An arginine on a helix of the target, a DUF982 domain-containing protein, marks this site: two glutamates of the starting 94-residue minibinder pair with it, and further arginines and isoleucines lie nearby. All structures here are computed, and each mutation's effect is inferred from the modelled interface rather than measured.

Target sequence: MSALSFSPKVPVKTNAGHRLLISNVQAASKELLTWTERGPHWNRAARACTAALTGNATPQEARRCFRIAAIENGRLLPRIEEEN

Starting binder: GPLEVTEEELEEIVDMNGLYDYIKAKKSLTKTVTLPDGTQVKIVLRPDSKYGDRIWVADITALDGTWEARVTFRFNEKTNDFNATYRIRRLNPQ

A model of the two together, with the target as the first chain:
């Protein structure tokens, strides 16, 4: 069990067009690296994920920064009931 | 929707990451932003008078009078971070 979990998970559309549930800071950091639009929210999310991985931010801060970056990149998907 | 302000749209309008930065710095904020359609939105972030740094409130008002919102940030000791709740209200004449 990772101590850096997202709750709730963040559903995103991948570059391949698949629905992916991002469940933790490491997964969020990996997904960010696949995105080509790197505006201010992308940069803030990248820094927040790095800070969380080094113990300098909460996973909740990383989650909300990541979610806003997903909105910026047009990748945030609606949550489906029964997803956690 | 085009006439409905969603939580996601509100988060962009107010710059939620920026609001969290002000809260962490224990600083109030008053600003007006202009939306792409020309609508001006006033944003006021301040600590709750009774609960100090544990509760912060952002009051958001569309200056054309069509909607208002409040984001309440409450410190959650379990997560060691603030949780935000949203109230968005459309203002319509009778």
């Amino acid at each position: 069990m990772s101590a850096l979990s997202f709750s709730p998970k963040v559903p995103v559309k991948t570059n391949a067009g698949h629905r992916l549930l991002i469940s933790n800071v490491q997964a969020a950091s990996k997904e960010l690296l696949t995105w080509t639009e790197r505006g201010p929210h992308w940069n803030r999310a990248a820094r927040a994920c790095t800070a969380a991985l080094t113990g300098n931010a909460t996973p909740q801060e990383a989650r909300r920064c990541f979610r806003i970056a997903a909105i910026e990149n047009g990748r945030l998907l609606p949550r489906i009931e029964e997803e956690n | 929707g085009p006439l409905e302000v969603t939580e996601e749209e509100l988060e962009e309008i107010v710059d939620m990451n920026g609001l969290y930065d002000y809260i962490k710095a224990k600083k109030s904020l008053t600003k007006t932003v202009t939306l792409p359609d020309g609508t001006q939105v006033k944003i006021v972030l301040r600590p709750d008078s009774k609960y100090g740094d544990r509760i912060w409130v952002a009051d958001i008002t569309a200056l054309d009078g069509t909607w208002e919102a409040r984001v309440t940030f409450r410190f959650n000791e379990k997560t060691n971070d603030f949780n935000a709740t949203y109230r968005i209200r459309r203002l319509n004449p009778q």

Each mutant of the binder is made from, and compared with, the incumbent, the best design so far.

## Mutant 1: E8D

The binder's E8, in helix 1, forms a salt bridge with target R67 and rests against I71. Does E8D weaken or strengthen binding?

Prediction: It greatly strengthens modelled binding, and E8D is carried forward. D8 engages target R79 instead, through a salt bridge and a backbone hydrogen bond. Binder E11 gains bridges to target R63 and R79, while binder N17 and T79 lose contacts. The shorter acid seems to seat helix 1 better among the arginines.

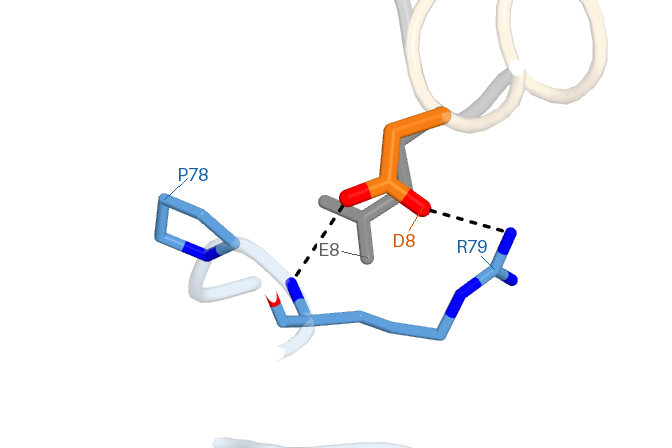
E8D near target P78 and R79, with the old binder overlaid on the new pose (old side chain gray, new orange, target residues blue). These views use one predicted model apiece and draw its polar contacts as dashes; only those that persist from model to model count as bonds in the text.

## Mutant 2: E12T

In the incumbent, E12 of helix 1 lies against target I71. Would E12T make the binder better?

Prediction: Probably not; it looks far worse. T12 only grazes I71, and the pose shifts. Despite some new contacts, binder D8 and E11 lose their salt bridges to target R79 and R63, respectively. Threonine may be too short to hold the helix in place.

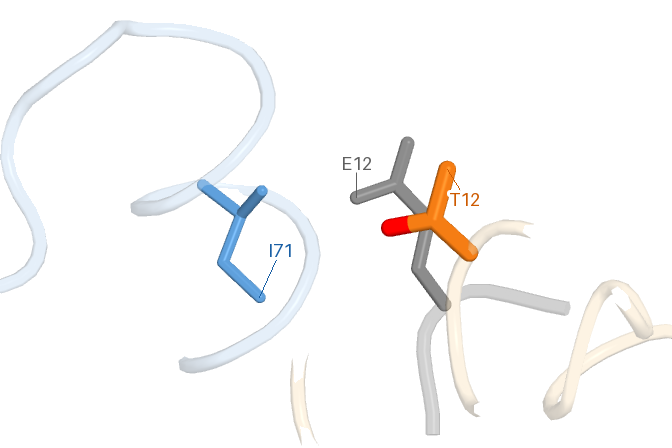
E12T beside target I71, with the old binder overlaid on the new pose.

## Mutant 3: D81H

Binder D81, in strand 5, hydrogen-bonds to target T58, touches Q60 and pairs with R64. Would ordering D81H give me a better binder than I have now?

Prediction: No, a much worse one. H81 keeps only the Q60 contact, and binder E11 loses its bridge to target R79. A small carboxylate probably serves the threonine hydroxyl and the arginine together in a way that a mostly neutral ring cannot.

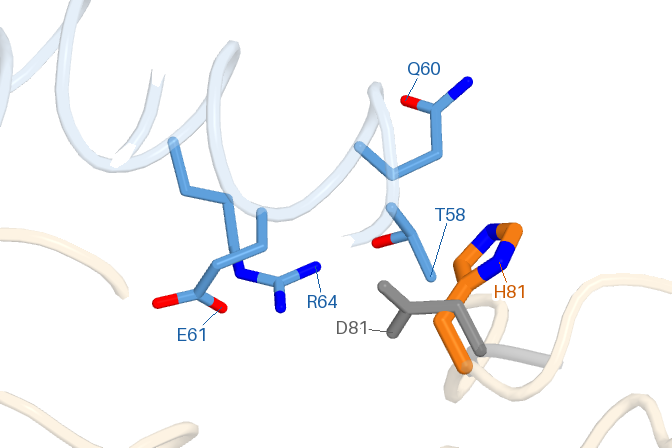
D81H with target T58, Q60, E61 and R64.

## Mutant 4: E11Q

Binder E11, in helix 1, forms salt bridges with target R63, R67 and R79. Could you help me check whether the E11Q version beats the incumbent?

Prediction: No, it's a poorer binder. Q11 still lies against R67 and hydrogen-bonds to it, but the bridges go, and binder D8 fits less closely against target R79. Glutamine has nearly the same shape, so lost charge is the likely cause.

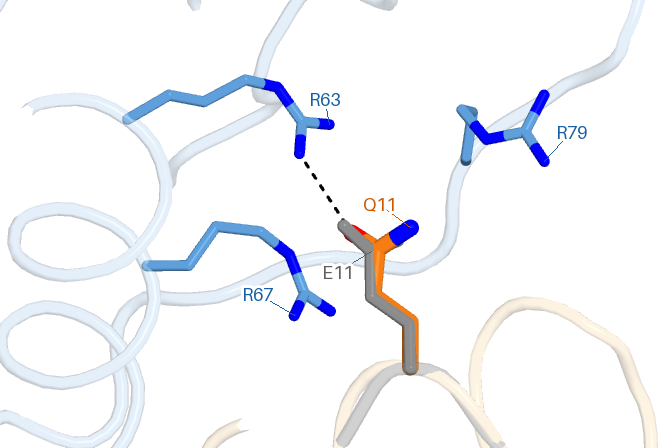
E11Q among target R63, R67 and R79.

## Mutant 5: Y20H

Binder Y20, in helix 2, leans on target R64. Quick check on Y20H: gain, loss, or wash?

Prediction: Loss. H20 still meets R64, but binder D81 no longer nestles against target T58 and Q60. The smaller ring may give this part of the interface less support.

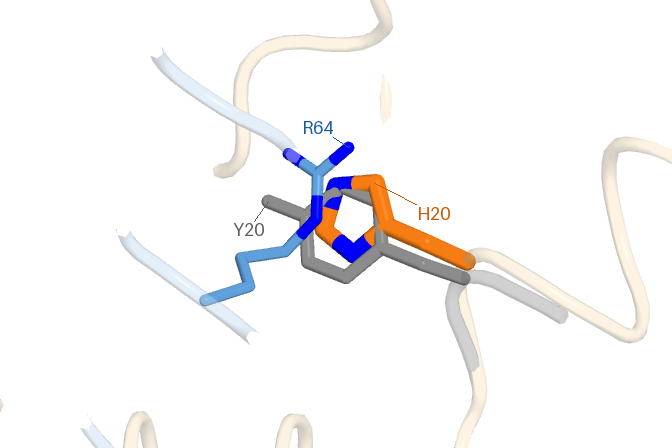
Y20H beside target R64.

## Mutant 6: Y20G

Y20G removes the binder side chain that rests on target R64. Does it weaken or strengthen binding?

Prediction: It sharply weakens expected binding. G20 makes no lasting contact with the target. Glycine offers the arginine no ring to lie against and may also loosen helix 2.

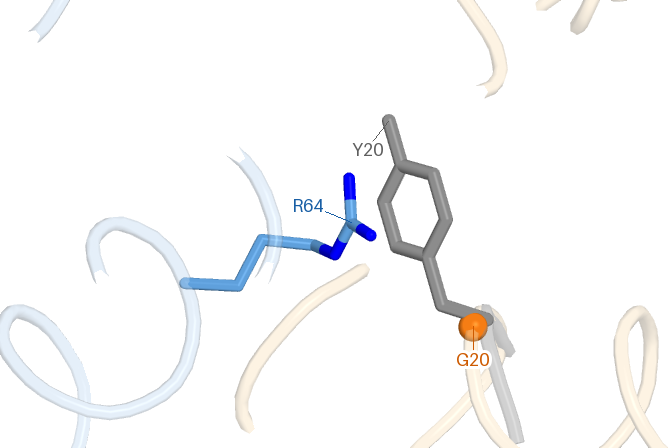
Y20G with target R64.

## Mutant 7: D21F

Binder D21, in helix 2, pairs with target R44, though it sits near the target's like-charged E61. Would D21F improve the binder?

Prediction: Probably not; it looks much worse. F21 finds no stable partner on the target. The salt bridge apparently matters more than any relief from repulsion.

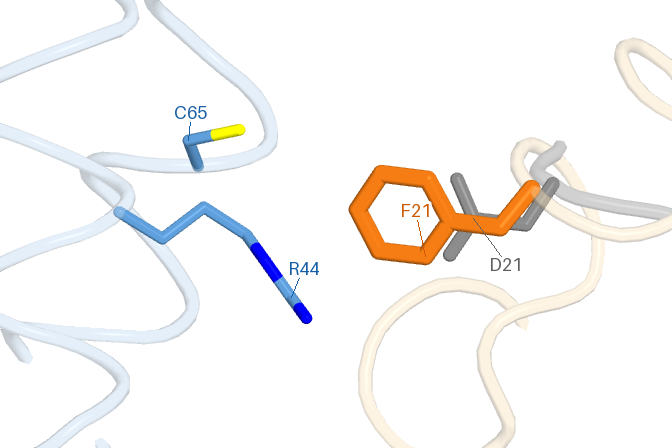
D21F with target R44 and C65.

## Mutant 8: F82Y

Binder F82, in strand 5, just brushes target R64. Would ordering F82Y get me a better binder?

Prediction: No, an equivalent one, so F82 stays. Y82 touches R64 just as lightly, and its added hydroxyl seems to contribute little.

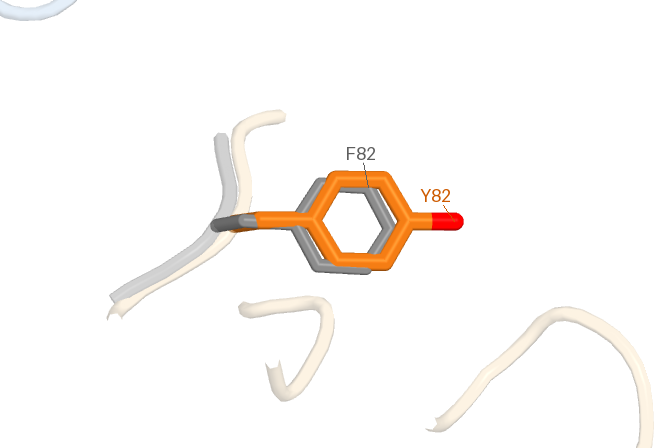
F82Y, with no target residue near enough to draw.

## Mutant 9: E11A

E11A trims away the binder carboxylate that pairs with target R63, R67 and R79. Could you tell me whether this version is better than the incumbent?

Prediction: No, it's the poorer binder. A11 retains only a faint contact with R67. As with glutamine, the missing negative charge probably explains the decline.

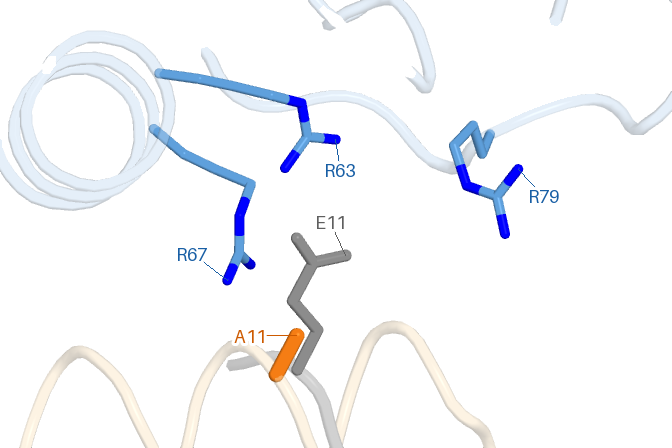
E11A among target R63, R67 and R79.

## Mutant 10: D15E

The incumbent's D15, in helix 1, bridges to target R67 and touches I68. A quick look at D15E: gain, loss, or wash?

Prediction: Gain, and D15E joins E8D in the incumbent. E15 keeps the salt bridge and lies along target R64, R67 and I68. The extra methylene likely adds packing without sacrificing charge.

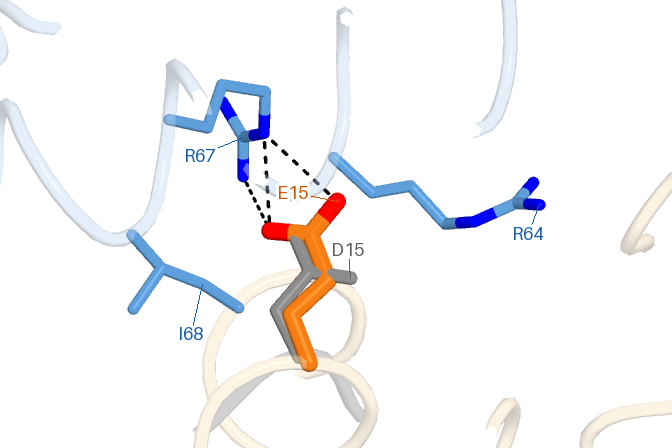
D15E with target R64, R67 and I68.

## Mutant 11: D81W

D81W replaces the binder aspartate that fits against target T58, Q60 and R64. Does it weaken or strengthen binding?

Prediction: It weakens computed binding severely. The binder cannot be placed reliably, so its new contacts are unknown. A bulky, uncharged indole plausibly fails to fit where aspartate makes its polar bonds.

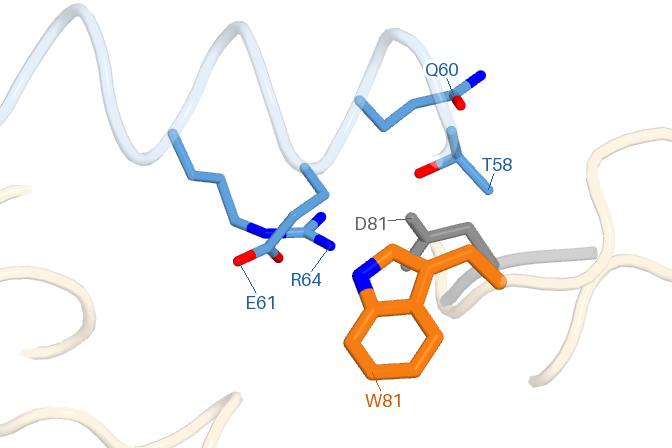
D81W overlaid on the earlier design's pose, with target T58, Q60, E61 and R64.

## Mutant 12: E12W

Binder E12 now rests against target I71 and L76. Would E12W make the binder better?

Prediction: Probably not; it looks far worse. W12 touches I71 but misses L76. Taken with threonine, this suggests that glutamate's slender reach, and perhaps its charge, suits the spot despite the hydrophobic neighbors.

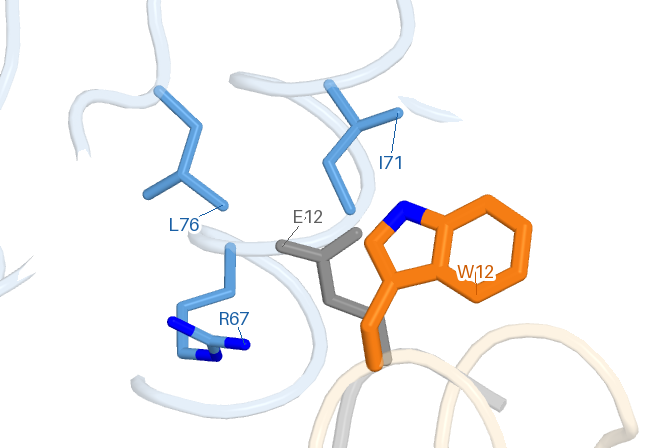
E12W with target R67, I71 and L76.

## Mutant 13: D81Y

D81Y puts a phenol where the binder's aspartate meets target T58, Q60 and R64. Would ordering it give me a better binder?

Prediction: No, a far worse one. No dependable arrangement of the complex emerges. Histidine, tryptophan and tyrosine all add bulk and remove the negative charge, so either change could be responsible.

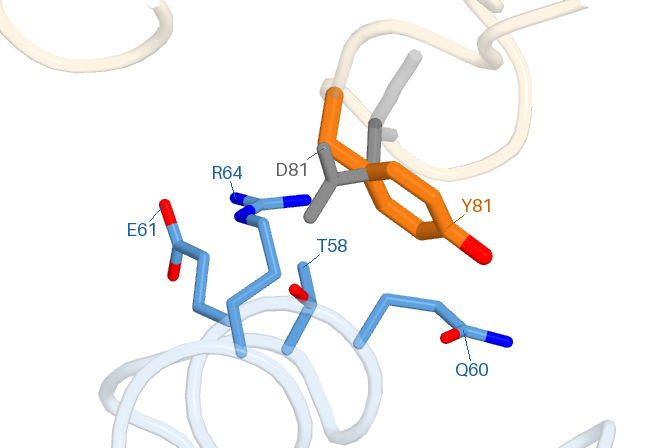
D81Y with target T58, Q60, E61 and R64.

## Mutant 14: F82Y

With E15 in place, binder F82 still only skims target R64. Would you check whether F82Y improves on this incumbent?

Prediction: No, they're on par, and F82 is kept. Y82 makes the same glancing contact, as might be expected at the edge of an interface.

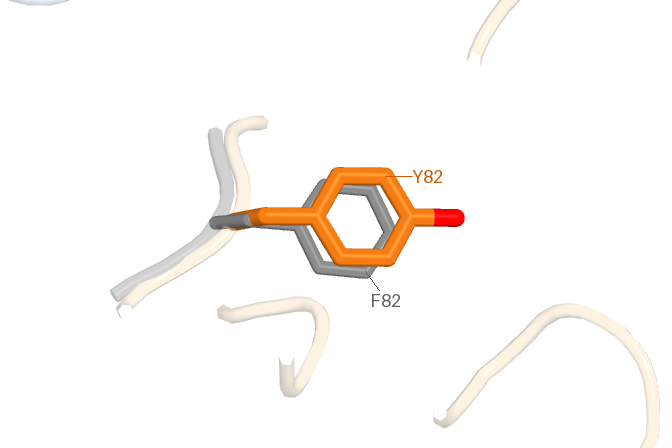
F82Y, with no target residue within drawing distance.

## Mutant 15: E11Y

Binder E11 now bridges to target R63 and R67 and lies against the latter. Quick sanity check on E11Y: gain, loss, or wash?

Prediction: A large loss. The binder's position on the target becomes uncertain. Tyrosine removes the charge, as glutamine and alanine do, and its bulk may account for the steeper fall.

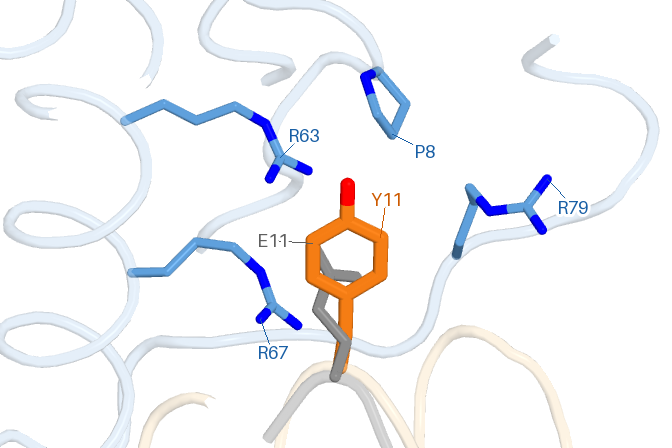
E11Y with target P8, R63, R67 and R79.

## Mutant 16: E15T

Binder E15 pairs with target R67 and also contacts R64 and I68. Does E15T weaken or strengthen binding?

Prediction: It greatly weakens modelled binding. There is no trustworthy placement from which to read contacts. Short, neutral and branched, threonine probably supplies neither the reach nor the charge this position uses.

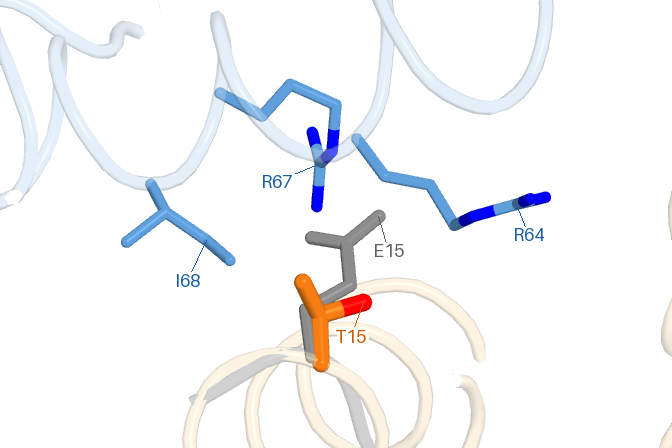
E15T overlaid on the earlier design's pose, with target R64, R67 and I68.

## Mutant 17: E15F

E15F swaps the binder acid lying along target R64, R67 and I68 for a hydrophobic ring. Would it make the binder better?

Prediction: Probably not; it looks much worse. The binder adopts a different pose, with F15 against target H41, I68, I71 and E72. That packing apparently cannot replace the salt bridge to R67.

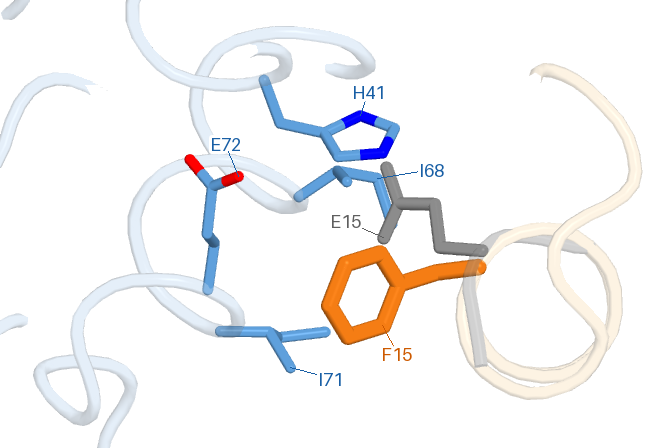
E15F with target H41, I68, I71 and E72, the old binder overlaid on the new pose.

## Which design is best overall?

The best is E8D+D15E, predicted to be far better than the start, with a confidently modelled interface.

Final binder: GPLEVTEDELEEIVEMNGLYDYIKAKKSLTKTVTLPDGTQVKIVLRPDSKYGDRIWVADITALDGTWEARVTFRFNEKTNDFNATYRIRRLNPQ

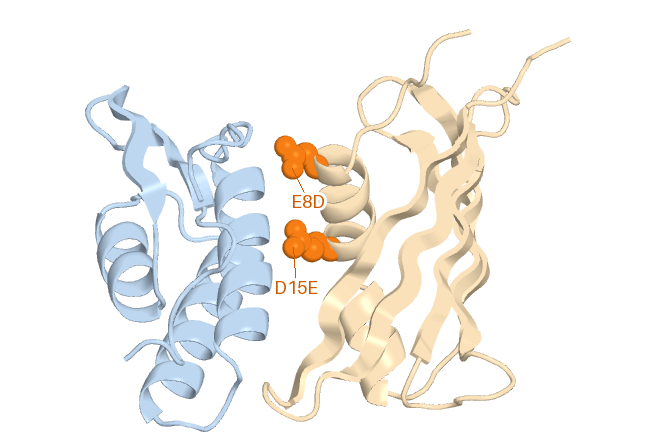
The final complex, with the target pale blue, the binder pale orange and the side chains changed by E8D+D15E as orange spheres.

## What does this target want from a binder?

The predictions favor acids of well-matched length facing the target's arginines. On binder helix 1, that means a short aspartate at 8 for target R79, a glutamate at 11 for R63 and R67, and a glutamate at 15 that pairs with R67 while reaching R64 and I68. Binder E12 and M16 cover the target's hydrophobic patch of I68, I71 and L76.

On helix 2, they favor tyrosine at 20 against target R64 and aspartate at 21 for R44. Binder K24 pairs with target E61, though it, like M16, is untested. On strand 5, a compact aspartate at 81 links target T58, Q60 and R64, while position 82 accepts phenylalanine or tyrosine.

The predictions argue against neutralizing the interface acids, replacing them with aromatic rings or shrinking binder Y20. Both improvements keep the negative charge and adjust its reach by a single methylene.